# Tuning a minibinder against a streptococcal CHAP domain

The starting design is a 69-residue helical minibinder that rests its first helix against a CHAP domain-containing protein from Streptococcus.

Target sequence: MPRLSLLGQGNGGDWAASARRAGFRVGSTPQVGAIACWTDGGYGHVGVVTHVDSHKRIQIQESNYAGQRYIANFRGWFDPTIAQGTVSYIYPN

Starting binder: DNAAWIAIALVLVLADGLSPEQQKIADRIEERIEKLDGERALRIVTETIEEVGESEEALEEILRRLEAQ

Here is the predicted structure of the unmutated complex.
């Protein structure tokens, strides 16, 4: 099984593409425990999904939100499809 | 075992944007988590994140606590 930690060592924000190449399942449906990935700004952004109500209403744990250098649930419930560009999810095996 | 996955995923989110050396700490953490009970690993990760705050320091402390297991 590929090592999940290798995904974060790449340059650039396309975690989903790297995950697909490594053999992880990637999709557009949120799931608790999945890694949410956005392609915002070329550097991307990631978070761990903790709650799902619908495709447009989730909660996550994330770092580097609004310049904050710690991990927290900064946004409460929010719409991941309009926040920072295209969202994808890397699923637990 | 979703607990181990979530623990590792949180560590990756924590390490994102840090130096290559600090990202290698995340790799070592994954190795340790794979050898532990997933729920215990998740507890250590989440408690340390809550206690330490700063991403770099939290990452290092997570590794220290897992190595003590």
């Amino acid at each position: 099984m590929p090592r999940l930690s290798l995904l974060g060592q790449g340059n650039g924000g396309d975690w989903a593409a790297s995950a697909r190449r490594a053999g992880f399942r990637v999709g557009s449906t949120p799931q608790v425990g999945a890694i949410a990935c956005w392609t915002d700004g070329g550097y991307g952004h990631v978070g761990v999904v903790t709650h799902v109500d619908s495709h447009k209403r989730i909660q996550i744990q994330e770092s580097n939100y609004a310049g904050q250098r710690y991990i927290a649930n900064f946004r409460g419930w929010f719409d991941p499809t309009i926040a920072q560009g295209t969202v994808s999810y890397i699923y637990p095996n | 075992d979703n607990a181990a996955w979530i623990a590792i995923a949180l560590v990756l989110v924590l390490a994102d944007g840090l130096s290559p050396e600090q990202q290698k700490i995340a790799d070592r953490i994954e190795e340790r988590i794979e050898k532990l009970d997933g729920e215990r690993a998740l507890r250590i990760v989440t408690e340390t994140i809550e206690e330490v705050g700063e991403s770099e320091e939290a990452l290092e402390e997570i590794l220290r606590r897992l190595e003590a297991q």

Along that helix, the binder's Trp5, Ala9, Leu10, Leu12 and Val13 meet a mostly nonpolar target surface that includes Leu4, Trp15, Ile35, Val46, Val48 and Ile71. From helix 2, Asp27, Glu30 and Glu31 make polar contacts around the target's Arg3 and Ser5, while Ser55 in helix 4 reaches the target's Ser63 and Arg69.

All structures and binding outcomes here come from computation, not measurement. Each variant makes its swaps in the running best, which begins as the starting design.

## 1. A9E

The binder's Ala9, in helix 1, sits against the target's Ile35. When A9E is applied, contact with the target should weaken sharply. The variant finds no reliable placement, so its contacts can't be read. A likely cause is that glutamate brings bulk and charge to a nonpolar spot, where it would give up water and get little in return.

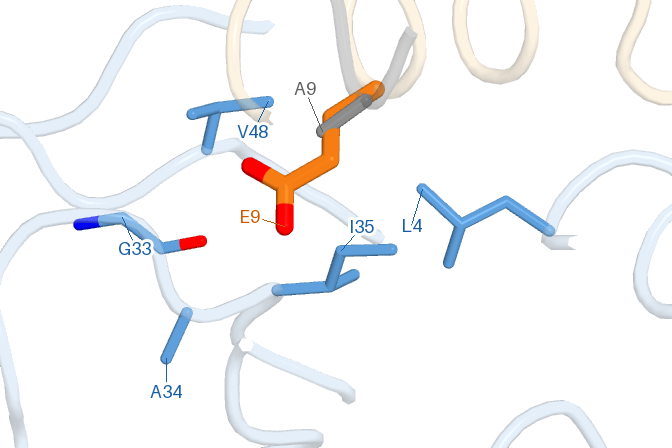
A9E near target Gly33, Ile35 and Val48, with the old side chain gray, the new one orange and target residues blue. Only one of the repeated predictions is pictured each time, with dashes for its possible hydrogen bonds; some don't hold up in repeat predictions, and the text doesn't count them.

## 2. A9I

This swap gives Ala9 a branched, nonpolar replacement beside target Ile35. Next to the running best, the A9I variant is predicted to bind worse. Ile9 touches both Ile35 and Val48 on the target, but the binder's Trp5, Ile6 and Leu10 lose contact with target Ile90, Gly33 and Val48, respectively. Even an oily side chain seems to crowd its neighbors here, so Ala9 stays.

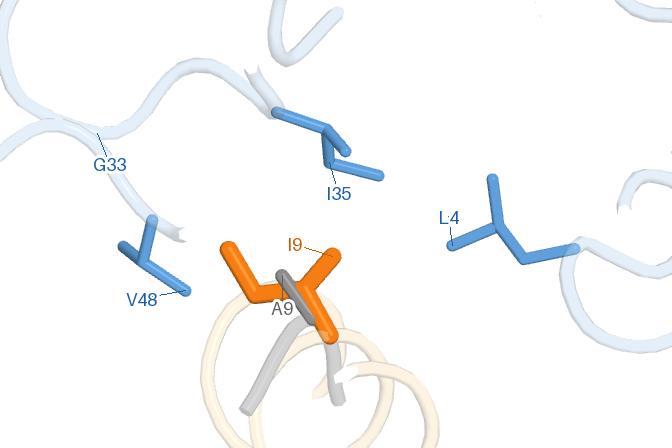
A9I with target Leu4, Gly33, Ile35 and Val48.

## 3. L10M

Leu10, next along helix 1, lies against target Val48 and Gln61. The L10M variant is expected to bind about as strongly as the running best. Met10 keeps both partners and also reaches target Ile71. One nonpolar side chain apparently stands in for another of similar size, and the swap is not adopted.

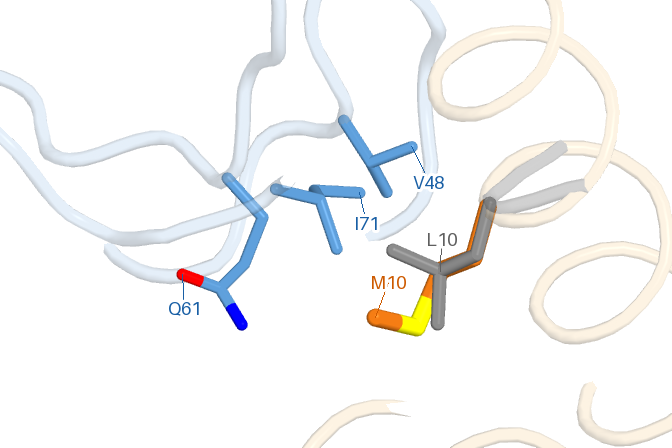
L10M with target Val48, Gln61 and Ile71.

## 4. E34L

The binder's Glu34, in helix 2, has no lasting contact with the target. Against the running best, E34L is predicted to make a better binder, and it is carried forward.

Leu34 only grazes target Arg3. Elsewhere, Trp5 picks up target Ile35, while Ile6, Leu10 and Asp16 lose contacts. These shifts don't clearly explain the gain, though leucine favors helices and may steady the binder itself.

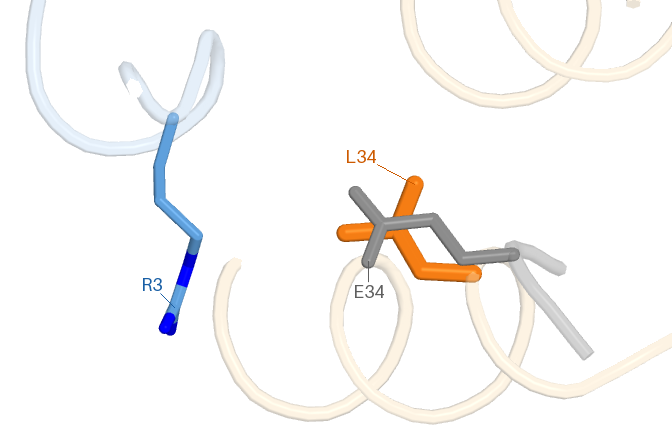
E34L with target Arg3.

## 5. A9F and L12M

Both swaps fall in helix 1, where Ala9 meets target Ile35 and Leu12 meets target Leu4, Ser5 and Trp15. When A9F and L12M are applied, contact with the target should weaken greatly. No dependable bound arrangement emerges. An oversized ring at position 9 would fit the trouble with glutamate and isoleucine, but Met12's share can't be separated.

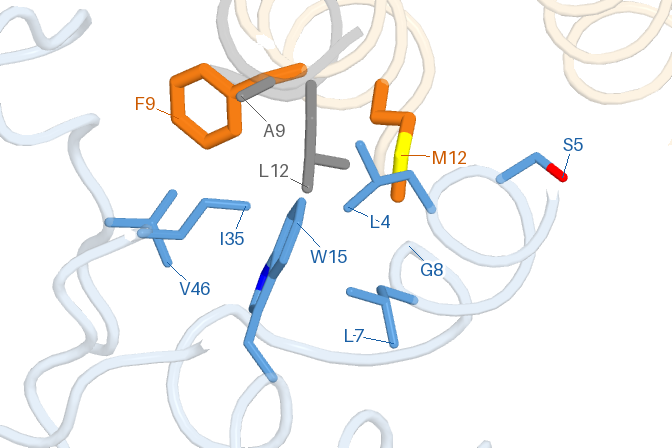
A9F and L12M with target Leu4, Ser5, Trp15, Ile35 and Val46.

## 6. D27E

Asp27, in helix 2, forms a salt bridge with target Arg3 and a hydrogen bond with target Ser5. Next to the running best, the D27E variant is expected to bind about equally well. The longer Glu27 gives up those bonds, leaning on Ser5 and hydrogen bonding to target Gln9 instead. This polar patch seems to offer interchangeable partners, and Asp27 remains.

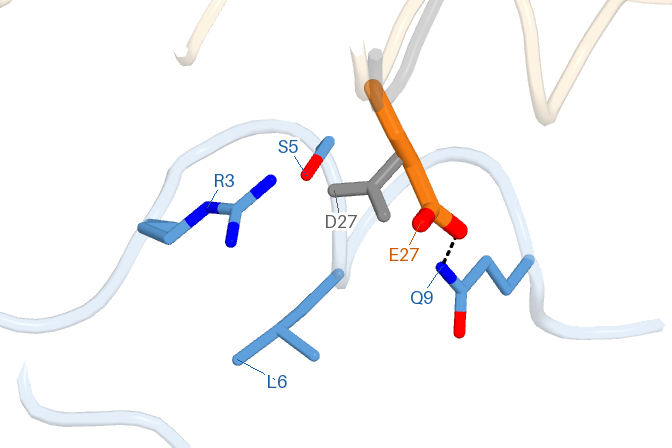
D27E with target Arg3, Ser5, Leu6 and Gln9.

## 7. L10M and E30R

Leu10 now touches target Val48. Glu30, in helix 2, nestles against target Arg3, Leu4 and Ser5, hydrogen bonding to the Leu4 and Ser5 backbone and the Ser5 side chain. The L10M and E30R variant is predicted to bind far less strongly.

Met10 shifts to target Ile71. Arg30 bonds to the backbone of target Leu4 and Leu7 but loses the bonds to Ser5, and Asp27 loses its salt bridge and hydrogen bond. Since L10M alone changed little in an earlier background, suspicion falls on E30R. Arginine cannot accept hydrogen bonds as glutamate does, and it brings positive charge close to target Arg3.

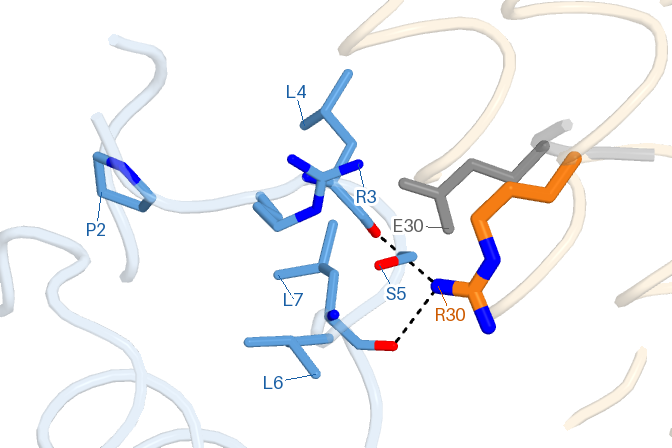
E30R with target Arg3, Leu4, Ser5 and Leu7.

## 8. I8A and L12R

In helix 1, Ile8 and Leu12 both touch target Leu4, and Leu12 also meets Ser5 and Trp15. Against the running best, I8A with L12R is predicted to leave a poorer binder. The new residues keep the same partners, but Asp27 loses its bonds to target Arg3 and Ser5, and Glu30 loses one to Ser5. Thinner nonpolar cover over Leu4 or the added charge could be responsible, and the pair doesn't tell us which.

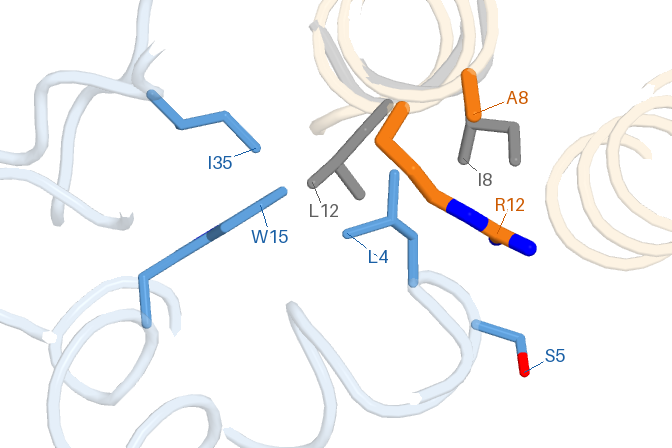
I8A and L12R with target Leu4, Ser5, Trp15 and Ile35.

## 9. L12A

Here a lone swap shortens Leu12, which spans target Leu4, Ser5 and Trp15. When L12A is applied, contact with the target should weaken. Of those partners, Ala12 reaches only Trp15, and the binder's Trp5 loses target Ile35. Position 12 appears to need enough bulk to bridge Leu4 and Trp15.

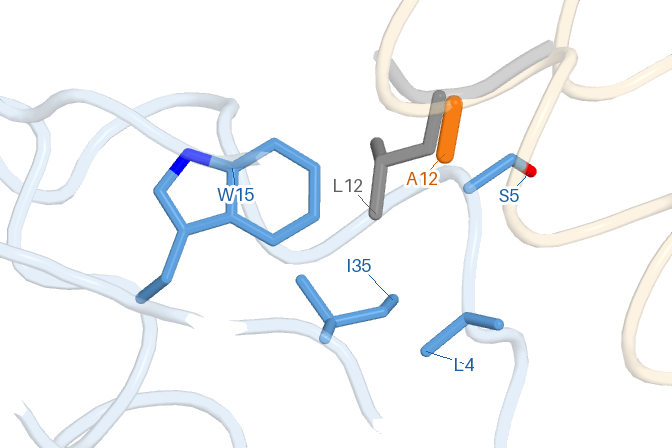
L12A with target Leu4, Ser5, Trp15 and Ile35.

## 10. A26D and L34F

These helix 2 residues are only lightly involved: Ala26 brushes target Ser5, and Leu34 brushes target Arg3. Next to the running best, the A26D and L34F variant is predicted to bind much worse. It settles into no trustworthy position on the target, and the slim original contacts don't explain why. Aspartate is a poor helix former and phenylalanine needs more room, so either could disturb the binder's fold.

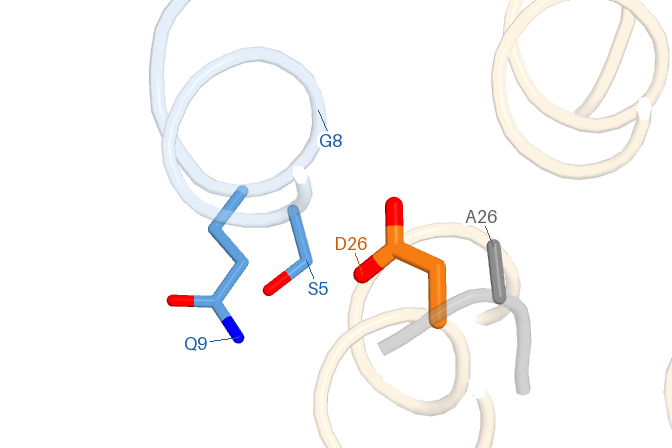
A26D with target Ser5, Gly8 and Gln9.

## 11. L12Y

An aromatic ring replaces Leu12 beside target Leu4, Ser5 and Trp15. The L12Y variant is expected to bind about as strongly as the running best. Tyr12 keeps those partners. Ile6, Leu10 and Asp16 gain contacts, while Asp27 and Ser55 lose polar bonds. A large, uncharged side chain seems able to do leucine's job, but with no clear advantage, Leu12 stays.

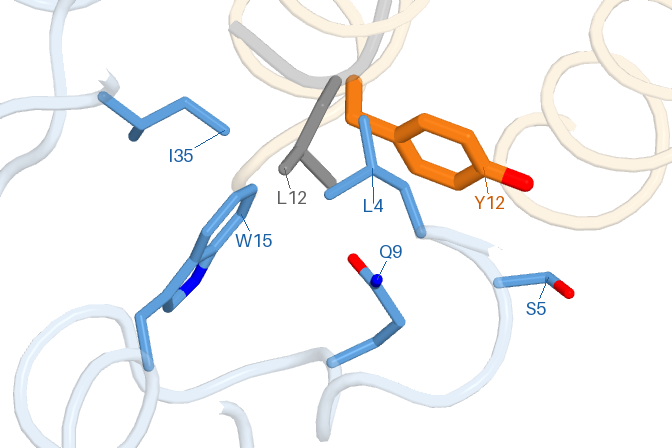
L12Y with target Leu4, Ser5, Gln9, Trp15 and Ile35.

## 12. L14Y and G17R

Leu14, late in helix 1, rests on target Ile71, and Gly17 in the following loop skims target Asn64 and Arg69. Against the running best, L14Y with G17R is predicted to give a poorer binder.

Tyr14 still meets Ile71, and Arg17 hydrogen bonds to target Asn11. However, the binder's Val13 loses Ile71 and Asp16 loses target Val46. The larger side chains may displace this end of the helix, though neither can be blamed alone.

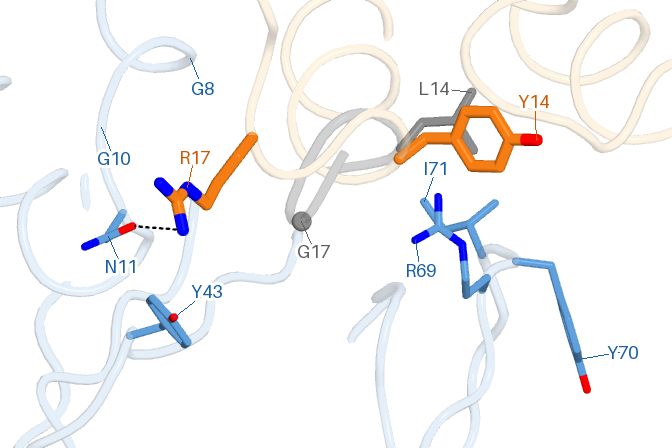
L14Y and G17R with target Asn11, Tyr43, Arg69 and Ile71.

## 13. S55P

Ser55, at the start of helix 4, hydrogen bonds to target Ser63 and the backbone of target Arg69 and Tyr70. When S55P is applied, contact with the target should strengthen, and this variant becomes the running best.

Pro55 gives up those bonds and simply leans on Arg69. Meanwhile, Val13 gains a backbone hydrogen bond to Ser63, and Ile6 and Leu10 regain target Gly33 and Gln61, although Trp5 loses Ile35. Proline often suits the first turn of a helix, and its rigidity may help the binder seat itself.

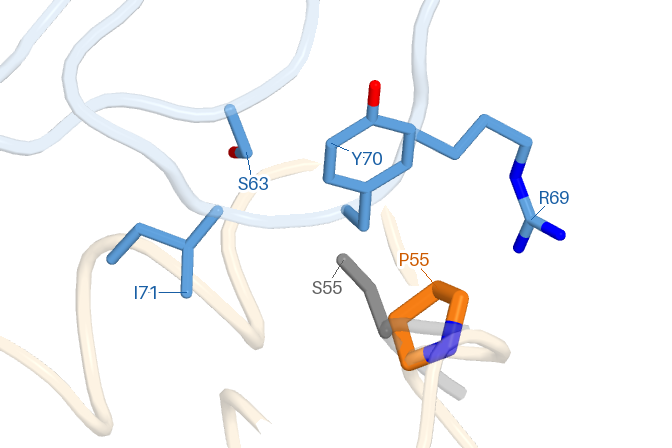
S55P with target Ser63, Arg69, Tyr70 and Ile71.

## 14. L10R

Leu10 once again lies against target Val48 and Gln61. Next to the running best, the L10R variant is expected to bind far worse. Arg10 touches target Val48 and Ile71 and hydrogen bonds to Gln61. That bond probably cannot repay the cost of placing a charge among nonpolar residues, which fits with neutral methionine being tolerated on its own.

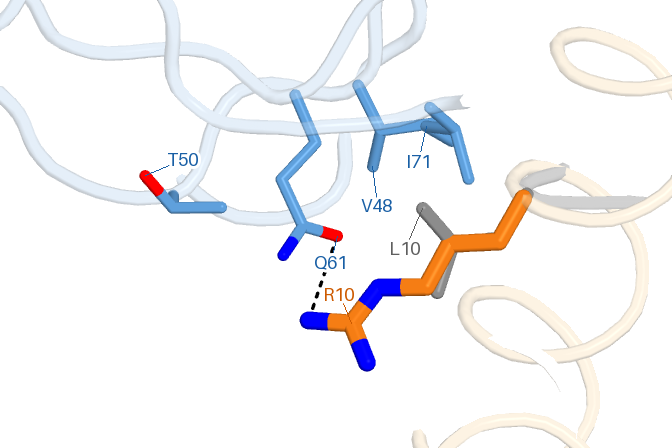
L10R with target Val48, Thr50, Gln61 and Ile71.

## 15. I8R and D16A

Ile8 touches target Leu4, while Asp16, in the loop after helix 1, lies against target Trp15 and Val46. The I8R and D16A variant is predicted to bind more strongly, and both swaps are kept.

Arg8 hydrogen bonds to the backbone of target Pro2. Ala16 stays on Trp15, and its backbone bonds to target Asn64. Trp5 and Leu12 pick up target Ile35 and Gly17 bonds to target Tyr43, although Trp5, Ile6 and Leu10 shed other contacts. Removing a charge beside Trp15 could help, as could arginine's new bond, but neither swap is tested alone.

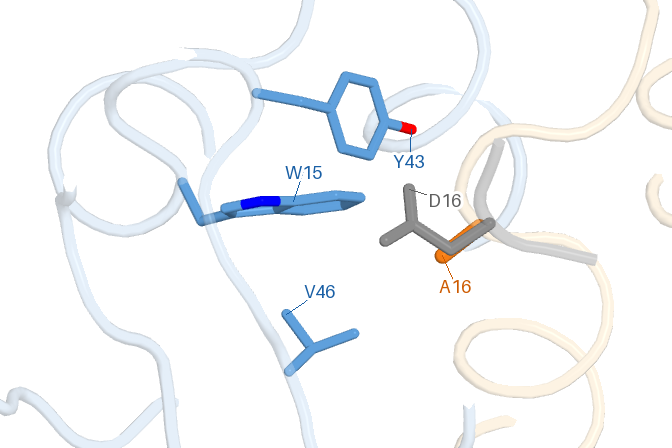
D16A with target Trp15, Tyr43 and Val46.

## 16. V13I and E54Q

Val13 fits among target Val46, Gly47, Glu62 and Ile71, with its backbone bonded to Ser63. Glu54, in the loop before helix 4, forms a salt bridge with target Arg69. Against the running best, V13I with E54Q is predicted to leave a poorer binder.

Ile13 adds target Val48, but Leu10 loses that contact and Leu12 loses target Ile35. Gln54 holds Arg69 through a hydrogen bond only. Crowding, lost charge pairing or both may be at work.

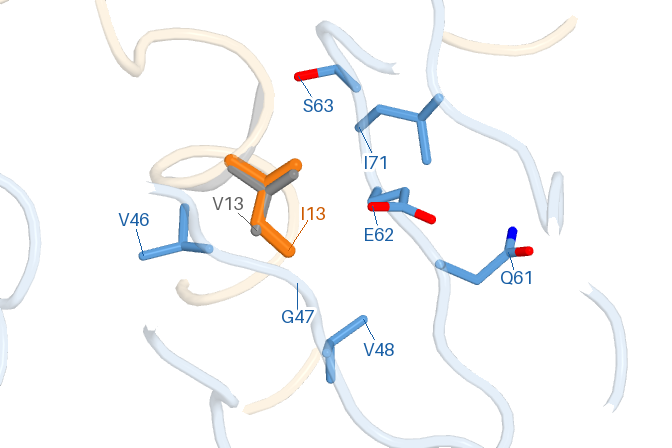
V13I with target Val46, Gly47, Val48, Glu62, Ser63 and Ile71.

## What the target wants

The best design overall is variant 15, carrying I8R, D16A, E34L and S55P. It is predicted to bind far better than the start, with a confidently modelled interface.

Final binder: DNAAWIARALVLVLAAGLSPEQQKIADRIEERILKLDGERALRIVTETIEEVGEPEEALEEILRRLEAQ

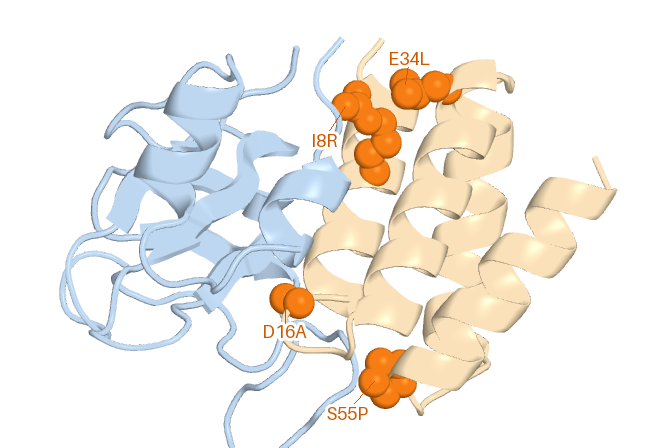
The final complex, with the target pale blue, the binder pale orange and the changed side chains as orange spheres.

The predictions favor a closely fitted, nonpolar face on the binder's helix 1. Trp5, never swapped, spreads across target Leu4, Phe24, Ile35 and Tyr91. Position 9 does best as a small alanine against target Ile35 and Val48. Position 10 takes leucine or methionine, and position 12 needs bulk, such as leucine or tyrosine, over target Leu4 and Trp15. Val13 and Leu14 cover target Ile71, and larger residues there, tried only in pairs, bring no predicted benefit.

Around that face, the predictions favor acidic binder residues near the target's arginines: Glu30 and either aspartate or glutamate at 27 by Arg3 and Ser5, and probably Glu54 by Arg69. They also favor Leu34, Pro55 and the pairing of Arg8 with Ala16.

The changes to avoid are added bulk at 9, charge at 9 or 10, a very short side chain at 12, and probably a positive charge at 30. A new contact is not enough on its own, since several variants gain one and are still predicted to bind worse.